Side-chain swaps in a minibinder against an actinomycete DUF3303 protein

The starting design was a 93-residue minibinder that sat against its target, a DUF3303 domain-containing protein from Actinomycetes, by pairing strands with it. All structures and binding changes here came from computer prediction, with nothing measured at the bench.

Target: MPESIRAAVERWNPEAVYFTPIEGDRTCLMVFDMDDASQMPAVAEPFFSMGAKVSVQPVMNLEDLLKGLAALG

Starting binder: MKSRFFIEISSDDLSDDFDELWSQKLGPFPGDAEVAAALIDIALRGGLIADALATADGDFFLFFPSEEAKREFIRLISKSDDEELRRVARRVS

Backbone model:
Amino acid sequence: MPESIRAAVERWNPEAVYFTPIEGDRTCLMVFDMDDASQMPAVAEPFFSMGAKVSVQPVMNLEDLLKGLAALG
Amino acid sequence: MKSRFFIEISSDDLSDDFDELWSQKLGPFPGDAEVAAALIDIALRGGLIADALATADGDFFLFFPSEEAKREFIRLISKSDDEELRRVARRVS
Repeated sequence: MPESIRAAVERWNPEAVYFTPIEGDRTCLMVFDMDDASQMPAVAEPFFSMGAKVSVQPVMNLEDLLKGLAALG
Repeated sequence: MKSRFFIEISSDDLSDDFDELWSQKLGPFPGDAEVAAALIDIALRGGLIADALATADGDFFLFFPSEEAKREFIRLISKSDDEELRRVARRVS
């Protein structure tokens, strides 16, 4: 598992990586600023193949949140 | 179209080798915009936040530069004039 995470970071260069327990499960979060969401299956595939729980979804970071909140008012 | 995505990878096999990289996370909080705005405002005015993530499934997380910053943030929201923020503080403590 650690080698697969290091390889993904080297290959895909995520903008952020966090390690934290979520609901008691040891979890790695990787954040990507992507032009093309179709790349996400390739990022996830090694982890699926190892039997990890993998979730991919859209996210806003702090910059995105500040822009959205400023628009409110 | 530009978008941000994140991958959440959970496994019992995530080893102790990452213990030194363990993030100072708080959350999930409710993804309600008024709550998120208030939490971010408190954290920024106190100089206490390194980053935030809001996910499409409605979760909201804060990441702090240190355990001390996280503890101070919890202290501030637990004493807020806003009862909703005090309830959030109890939930995450």

The binder's first strand, S3 to S11, ran between two target strands and made backbone hydrogen bonds to both. Its second strand paired with the target around M60 and L62, while its first helix and the following loop lay near target Y18 to P21. Each design was built on the best design so far and compared with it.

The first design was K25R, in a binder loop where the lysine rested against target T20. With this swap applied, predicted binding stayed about the same. The arginine hydrogen bonded to target T20 and the backbone of P21, but trading one long, positive side chain for another apparently gained little. It was not kept.

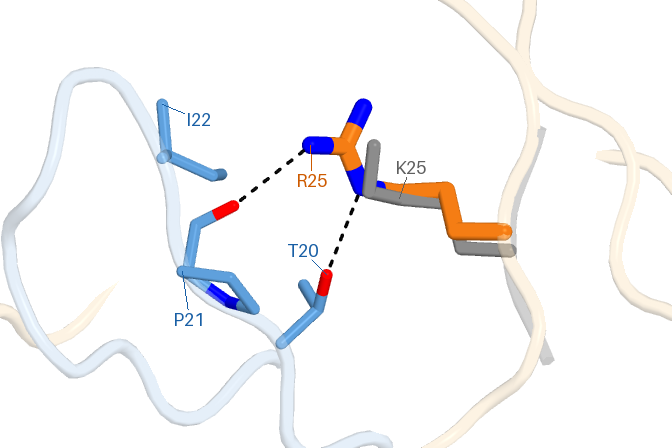
K25R near target T20, P21 and I22, with the old side chain gray, the new one orange and target residues blue. Only one of the repeated predictions is pictured each time, with dashes for its possible hydrogen bonds; only those that persist from model to model count as bonds in the text.

K25S replaced the same lysine beside target T20. This variant's predicted affinity rose, and it became the best design so far. The serine hydrogen bonded to target T20, and binder F61 picked up target I22 and L29. Arginine had also bonded to T20, so the advantage may have come from serine's small size or lack of charge.

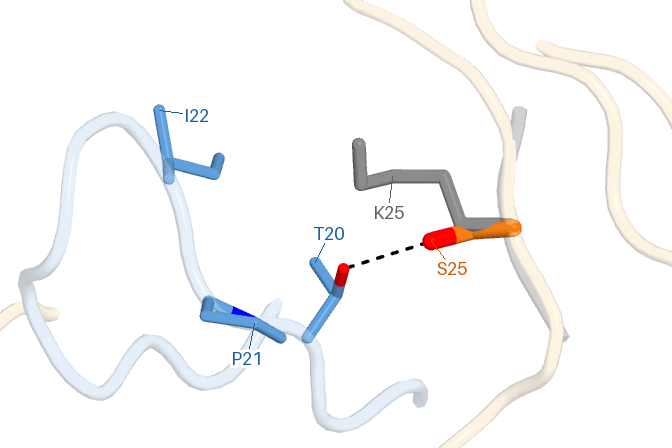
K25S with target T20, P21 and I22.

I7L changed a first-strand residue that packed against target F32, V43, V54 and V56. The model said it strengthened the interface, and it was carried forward. Leucine kept the backbone bond to target M30 and now touched M30, F32, A44 and F47. It branches one carbon farther from the backbone than isoleucine, which probably suited the shape of this greasy pocket.

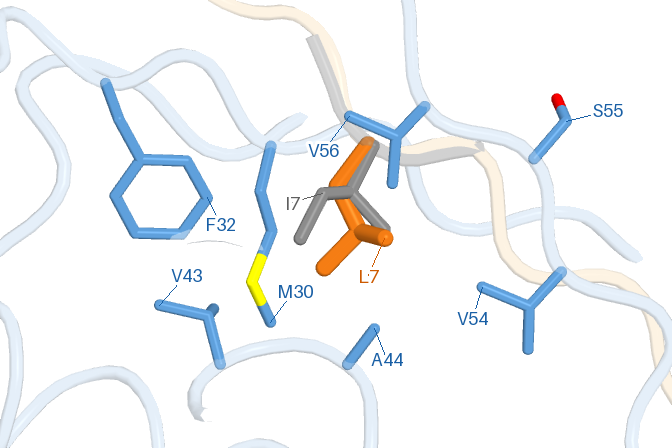
I7L among target M30, F32, V43, A44 and V54 to V56.

Next came A52V + F63A. Binder A52, on the second strand, paired with and touched target L62, while F63, on the third, lay against target Y18 and L29. I'd call the pair a heavy loser for predicted binding, and it was dropped. The model could no longer place the binder with confidence, leaving no contacts to read. Removing a whole aromatic ring could have left a cavity, though this design alone could not separate the swaps.

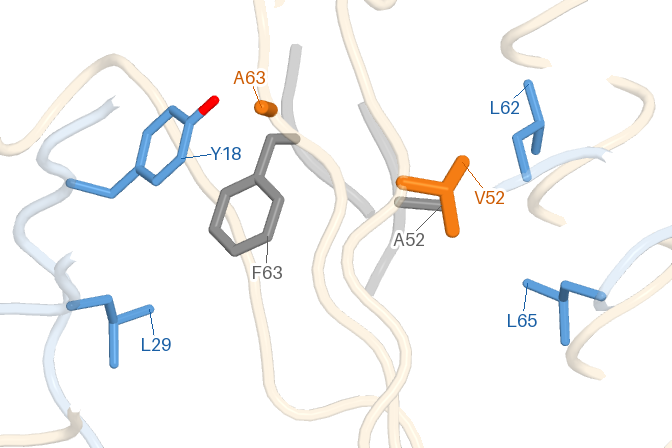
A52V + F63A with target Y18, L29, L62 and L65.

L7I + A56P restored the isoleucine where leucine had touched target M30, F32, A44 and F47, and replaced a loop alanine whose backbone bonded to target Q57 and P58. With both engineered in, the binder was predicted to be a looser partner, so neither stayed. The isoleucine lost target F47, and the proline lost both hydrogen bonds. Each plausibly hurt, since isoleucine had already fared worse here and proline has no backbone NH to donate.

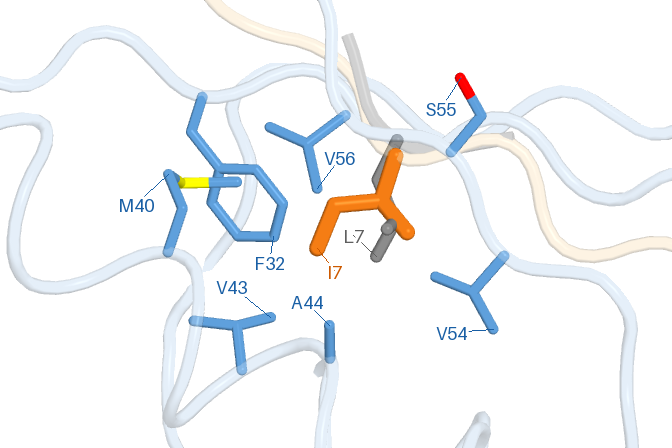
L7I, one swap of the pair, with target F32, M40, V43, A44 and V54 to V56.

In D13E + L21N, the binder's loop aspartate had only grazed target M1, and the first-helix leucine had leaned on target F19. The pair yielded a binder modelled to grip about as firmly, and was set aside. Glutamate still just brushed target M1 and asparagine still met F19, suggesting that neither spot was very demanding.

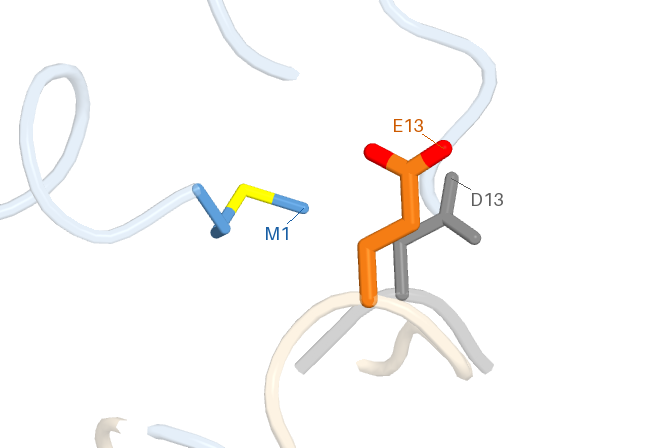
D13E, one swap of the pair, beside target M1.

F6R replaced a first-strand ring lying across target L29, Q57 and V59. Once it was applied, predicted binding weakened, and the phenylalanine stayed. Arginine held the backbone pairing and still reached target L29 and V59, but no longer packed against Q57. It found no salt bridge, so its charge was probably a burden on this largely nonpolar patch.

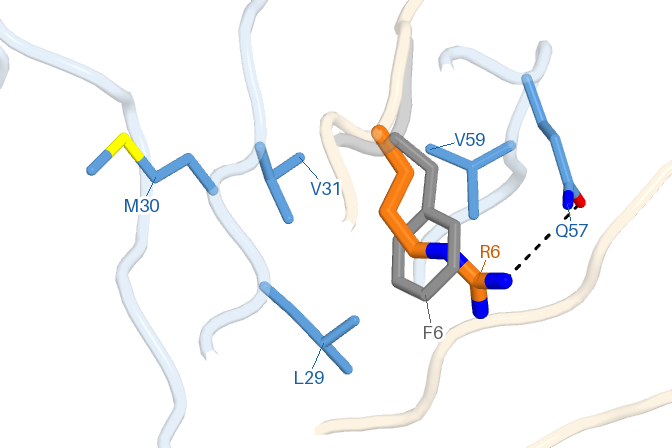
F6R with target L29 to V31, Q57 and V59.

S10D + F63L altered a first-strand serine that hydrogen bonded to target T27 and touched K53, along with the ring against target Y18 and L29. The variant's computed affinity sank below the best design so far, and it was discarded. Aspartate lost the bond to target T27 and sat near the like charge of target D25, while leucine reached only Y18. Charge repulsion and thinner packing could both have contributed.

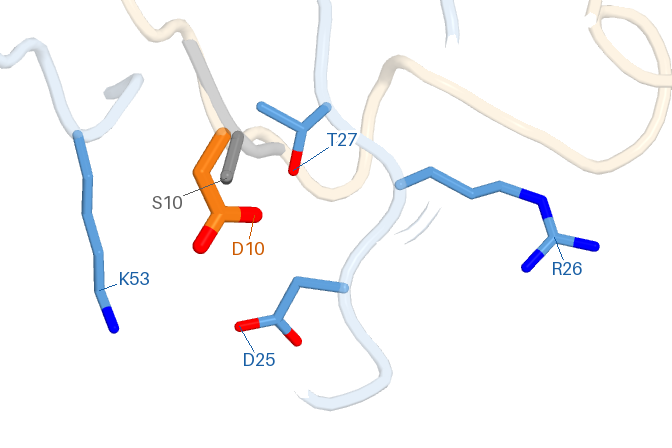
S10D, one swap of the pair, with target D25, R26, T27 and K53.

S3N + W22Y changed a first-strand serine paired by its backbone to target M34, and a loop tryptophan that by then touched only target P21. The model said the interface grew stronger, and both were carried forward. Asparagine kept the same backbone bond, while tyrosine lay along target F19, T20 and P21. The smaller ring may have settled better there, but neither swap was tried alone.

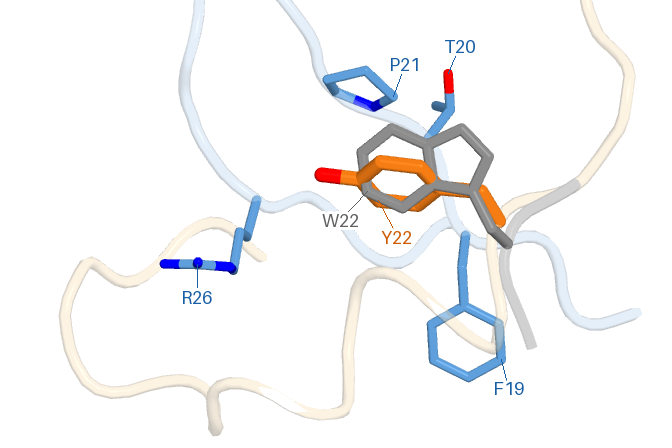
W22Y, one swap of the pair, with target F19, T20, P21 and R26.

F5Y added a hydroxyl to the first-strand ring nestled among target M34, A37, M40 and P58. I'd call it neutral for predicted binding, and it was not adopted. Tyrosine made the same contacts and no new hydrogen bond, so the hydroxyl seemed to be tolerated without contributing anything.

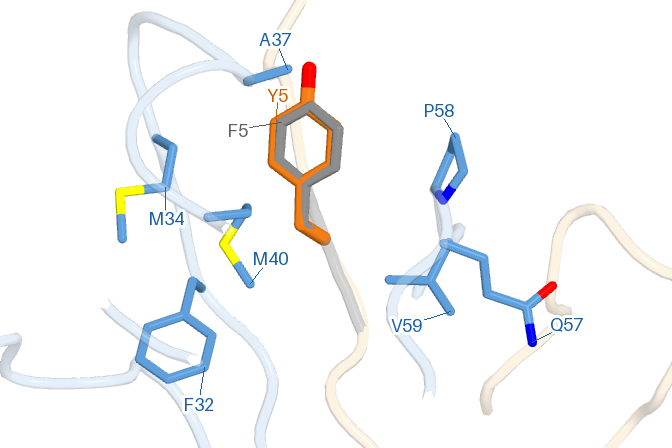
F5Y with target F32, M34, A37, M40 and Q57 to V59.

D17E lengthened a first-helix residue with no consistent target contact. With it in place, the binder was expected to be a looser partner, and the aspartate stayed. Glutamate touched target P2, while binder F18 shifted off target R26 and T27, and binder S23 lost a hydrogen bond to target F19. A small displacement of the helix might account for the loss.

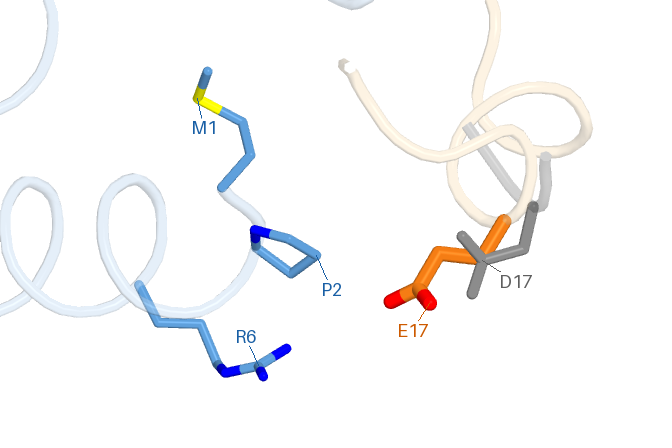
D17E near target M1, P2 and R6.

R4H replaced a first-strand arginine that formed salt bridges with target E15, E63 and D64 and packed against V31, V59 and N61. It yielded a binder predicted to grip less firmly, and was dropped. Histidine kept the backbone pairing and hydrogen bonded to target E15, but all the salt bridges at this position vanished. Being shorter and mostly uncharged, it was probably a poor match for the acidic cluster.

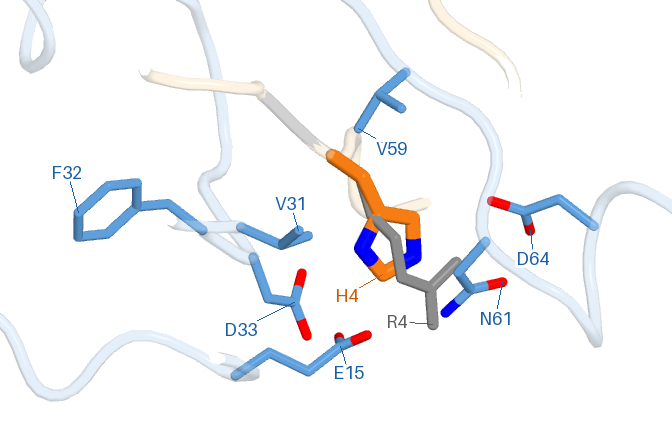
R4H with target E15, V31 to D33, V59, N61 and D64.

S23R + D51E changed two binder neighbors of target Y18. The loop serine had touched it while bonding to the backbone of target F19, and the second-strand aspartate had hydrogen bonded to it and to the backbone of target L62. When both were applied, predicted binding weakened sharply, and neither was kept. Glutamate preserved the aspartate's bonds, whereas arginine had no lasting target contact. That made a bulky residue disrupting the loop my main suspect, although the swaps were not separated.

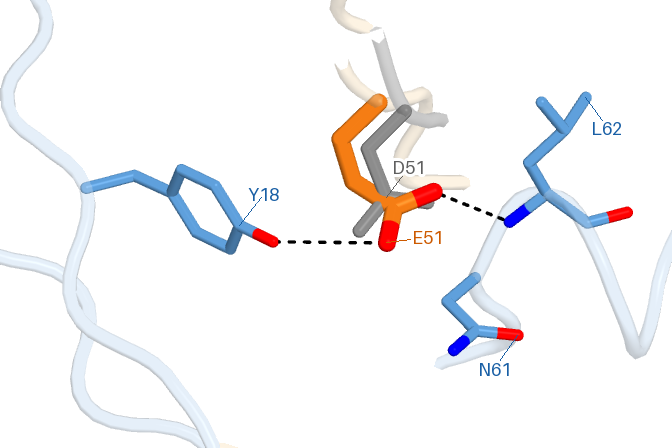
D51E, one swap of the pair, with target Y18, N61 and L62.

A56H + D57Y put two rings into the binder loop after the second strand. The alanine had bonded to target Q57 and P58 through its backbone, and the aspartate to Q57 through both backbone and side chain. Predicted affinity fell far below the best design so far, and the pair was discarded. Histidine held on to target P58, but tyrosine merely rested on Q57, and the loop's hydrogen bonds to Q57 were all gone. The added bulk likely spoiled a close polar fit.

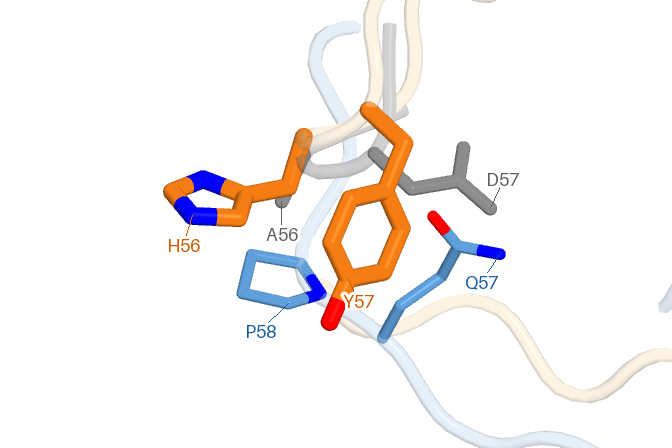
A56H + D57Y with target Q57 and P58.

F6M + I49L revisited the ring over target L29, Q57 and V59, and changed a loop isoleucine that hardly reached target L62. The model said the pair strengthened the interface, and it became the best design so far. Methionine kept the ring's contacts, leucine now packed against target L62, and binder L7 and I9 gained target A44 and M30, respectively. Unlike arginine, methionine offered flexibility without charge, but the gain could have come from either swap.

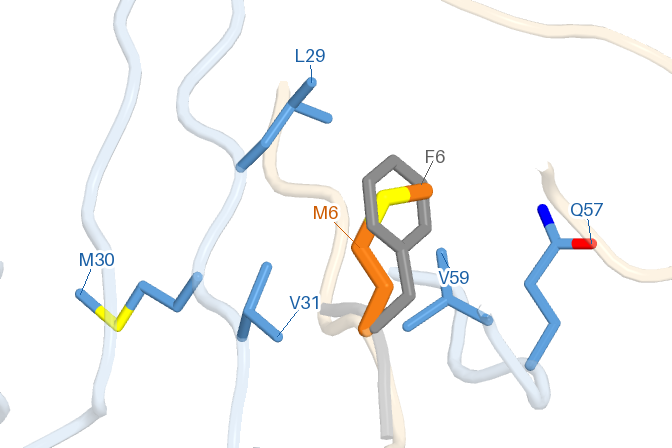
F6M, one swap of the pair, with target L29 to V31, Q57 and V59.

F29Y changed a binder loop residue that had no regular contact with the target. I'd call it a loser for predicted binding, and it was not kept. Tyrosine made no steady contact either, and the only loss was binder I9 leaving target M30. The contacts did not really explain this result.

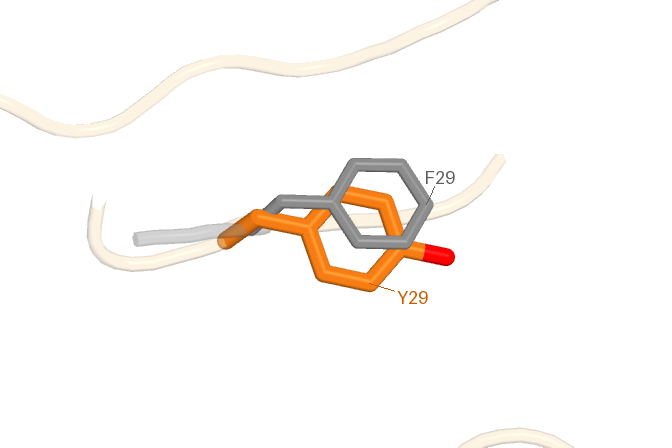
F29Y, with no target residue close enough to draw.

A52V + A54I enlarged two second-strand alanines, the first paired with target L62 and the second paired with target M60 and touching L65. With both built in, the binder was predicted to be about as tight a partner, so the alanines stayed. The backbone bonds survived, and both new side chains touched target L65. Valine being tolerated here pointed toward F63A as the likelier cause of the earlier collapse, though the backgrounds differed.

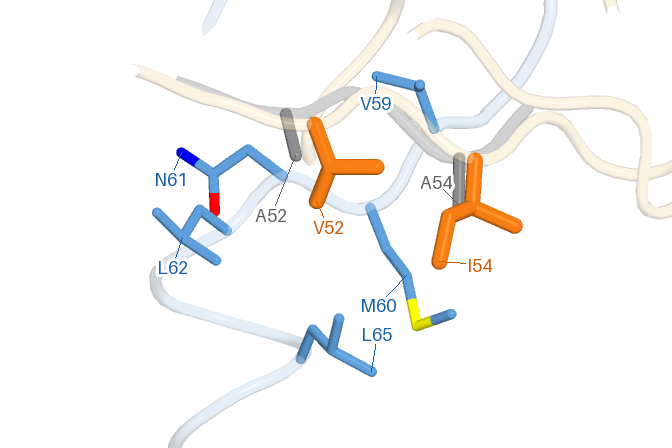
A52V + A54I with target V59 to L62 and L65.

E8Q + D13E removed the charge from a first-strand residue lying on target T27 and L29, and lengthened the loop aspartate, which now touched target M50. This yielded a binder computed to hold about as firmly, and it was not adopted. Glutamine reproduced the old contacts, while the new glutamate only skimmed target M50. The charge at position 8 appeared to matter little.

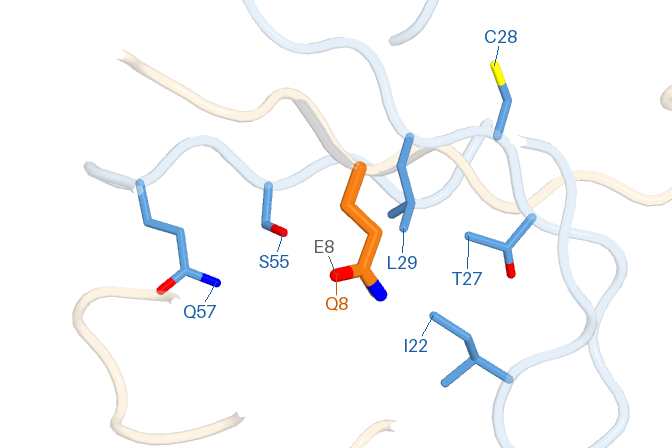
E8Q, one swap of the pair, with target I22, T27 to L29, S55 and Q57.

F63L was then tried alone, at a point when the ring's only target contact was Y18. With it applied, predicted binding weakened greatly, and the phenylalanine stayed. Leucine still touched target Y18, so the contacts did not explain so large a drop. Every design that shrank this residue fared worse, suggesting that the ring provided needed bulk or supported the binder's own fold.

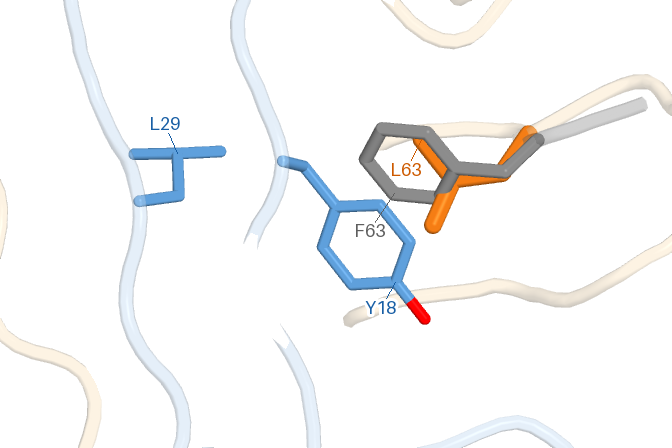
F63L with target Y18 and L29.

The best design overall was the one made with F6M + I49L, carrying S3N + F6M + I7L + W22Y + K25S + I49L in total. Its predicted binding was far better than the starting design's, and its interface was modelled with confidence.

Final binder: MKNRFMLEISSDDLSDDFDELYSQSLGPFPGDAEVAAALIDIALRGGLLADALATADGDFFLFFPSEEAKREFIRLISKSDDEELRRVARRVS

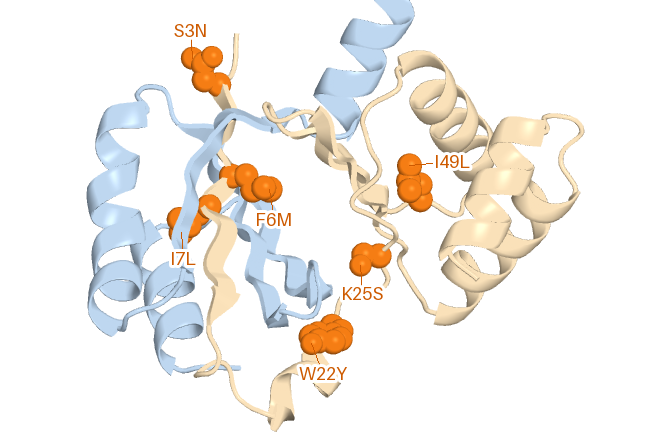
The final complex, with the target pale blue, the binder pale orange and side chains that differ from the start as orange spheres.

For this target, the predictions favored preserved backbone pairing along the binder's first two strands, with side chains matched to each patch. On the first strand, that meant arginine at 4 for the target's acidic cluster, an aromatic ring at 5, an uncharged hydrophobic residue at 6, leucine at 7 for the pocket around target F32 and F47, and serine at 10 beside target T27. Elsewhere they favored phenylalanine at 63 against target Y18, small serines at 23 and 25, and A56 and D57 bonding to target Q57 and P58. Tyrosine at 22 and leucine at 49 also belonged to improved designs, though only in pairs.

The predictions argued against shrinking binder F63, putting a positive charge at 6 or histidine at 4, and making even the mild-looking D17E and F29Y swaps. On the evidence of paired swaps, they also disfavored an acid at 10, arginine at 23, proline at 56 and bulky rings at 56 and 57.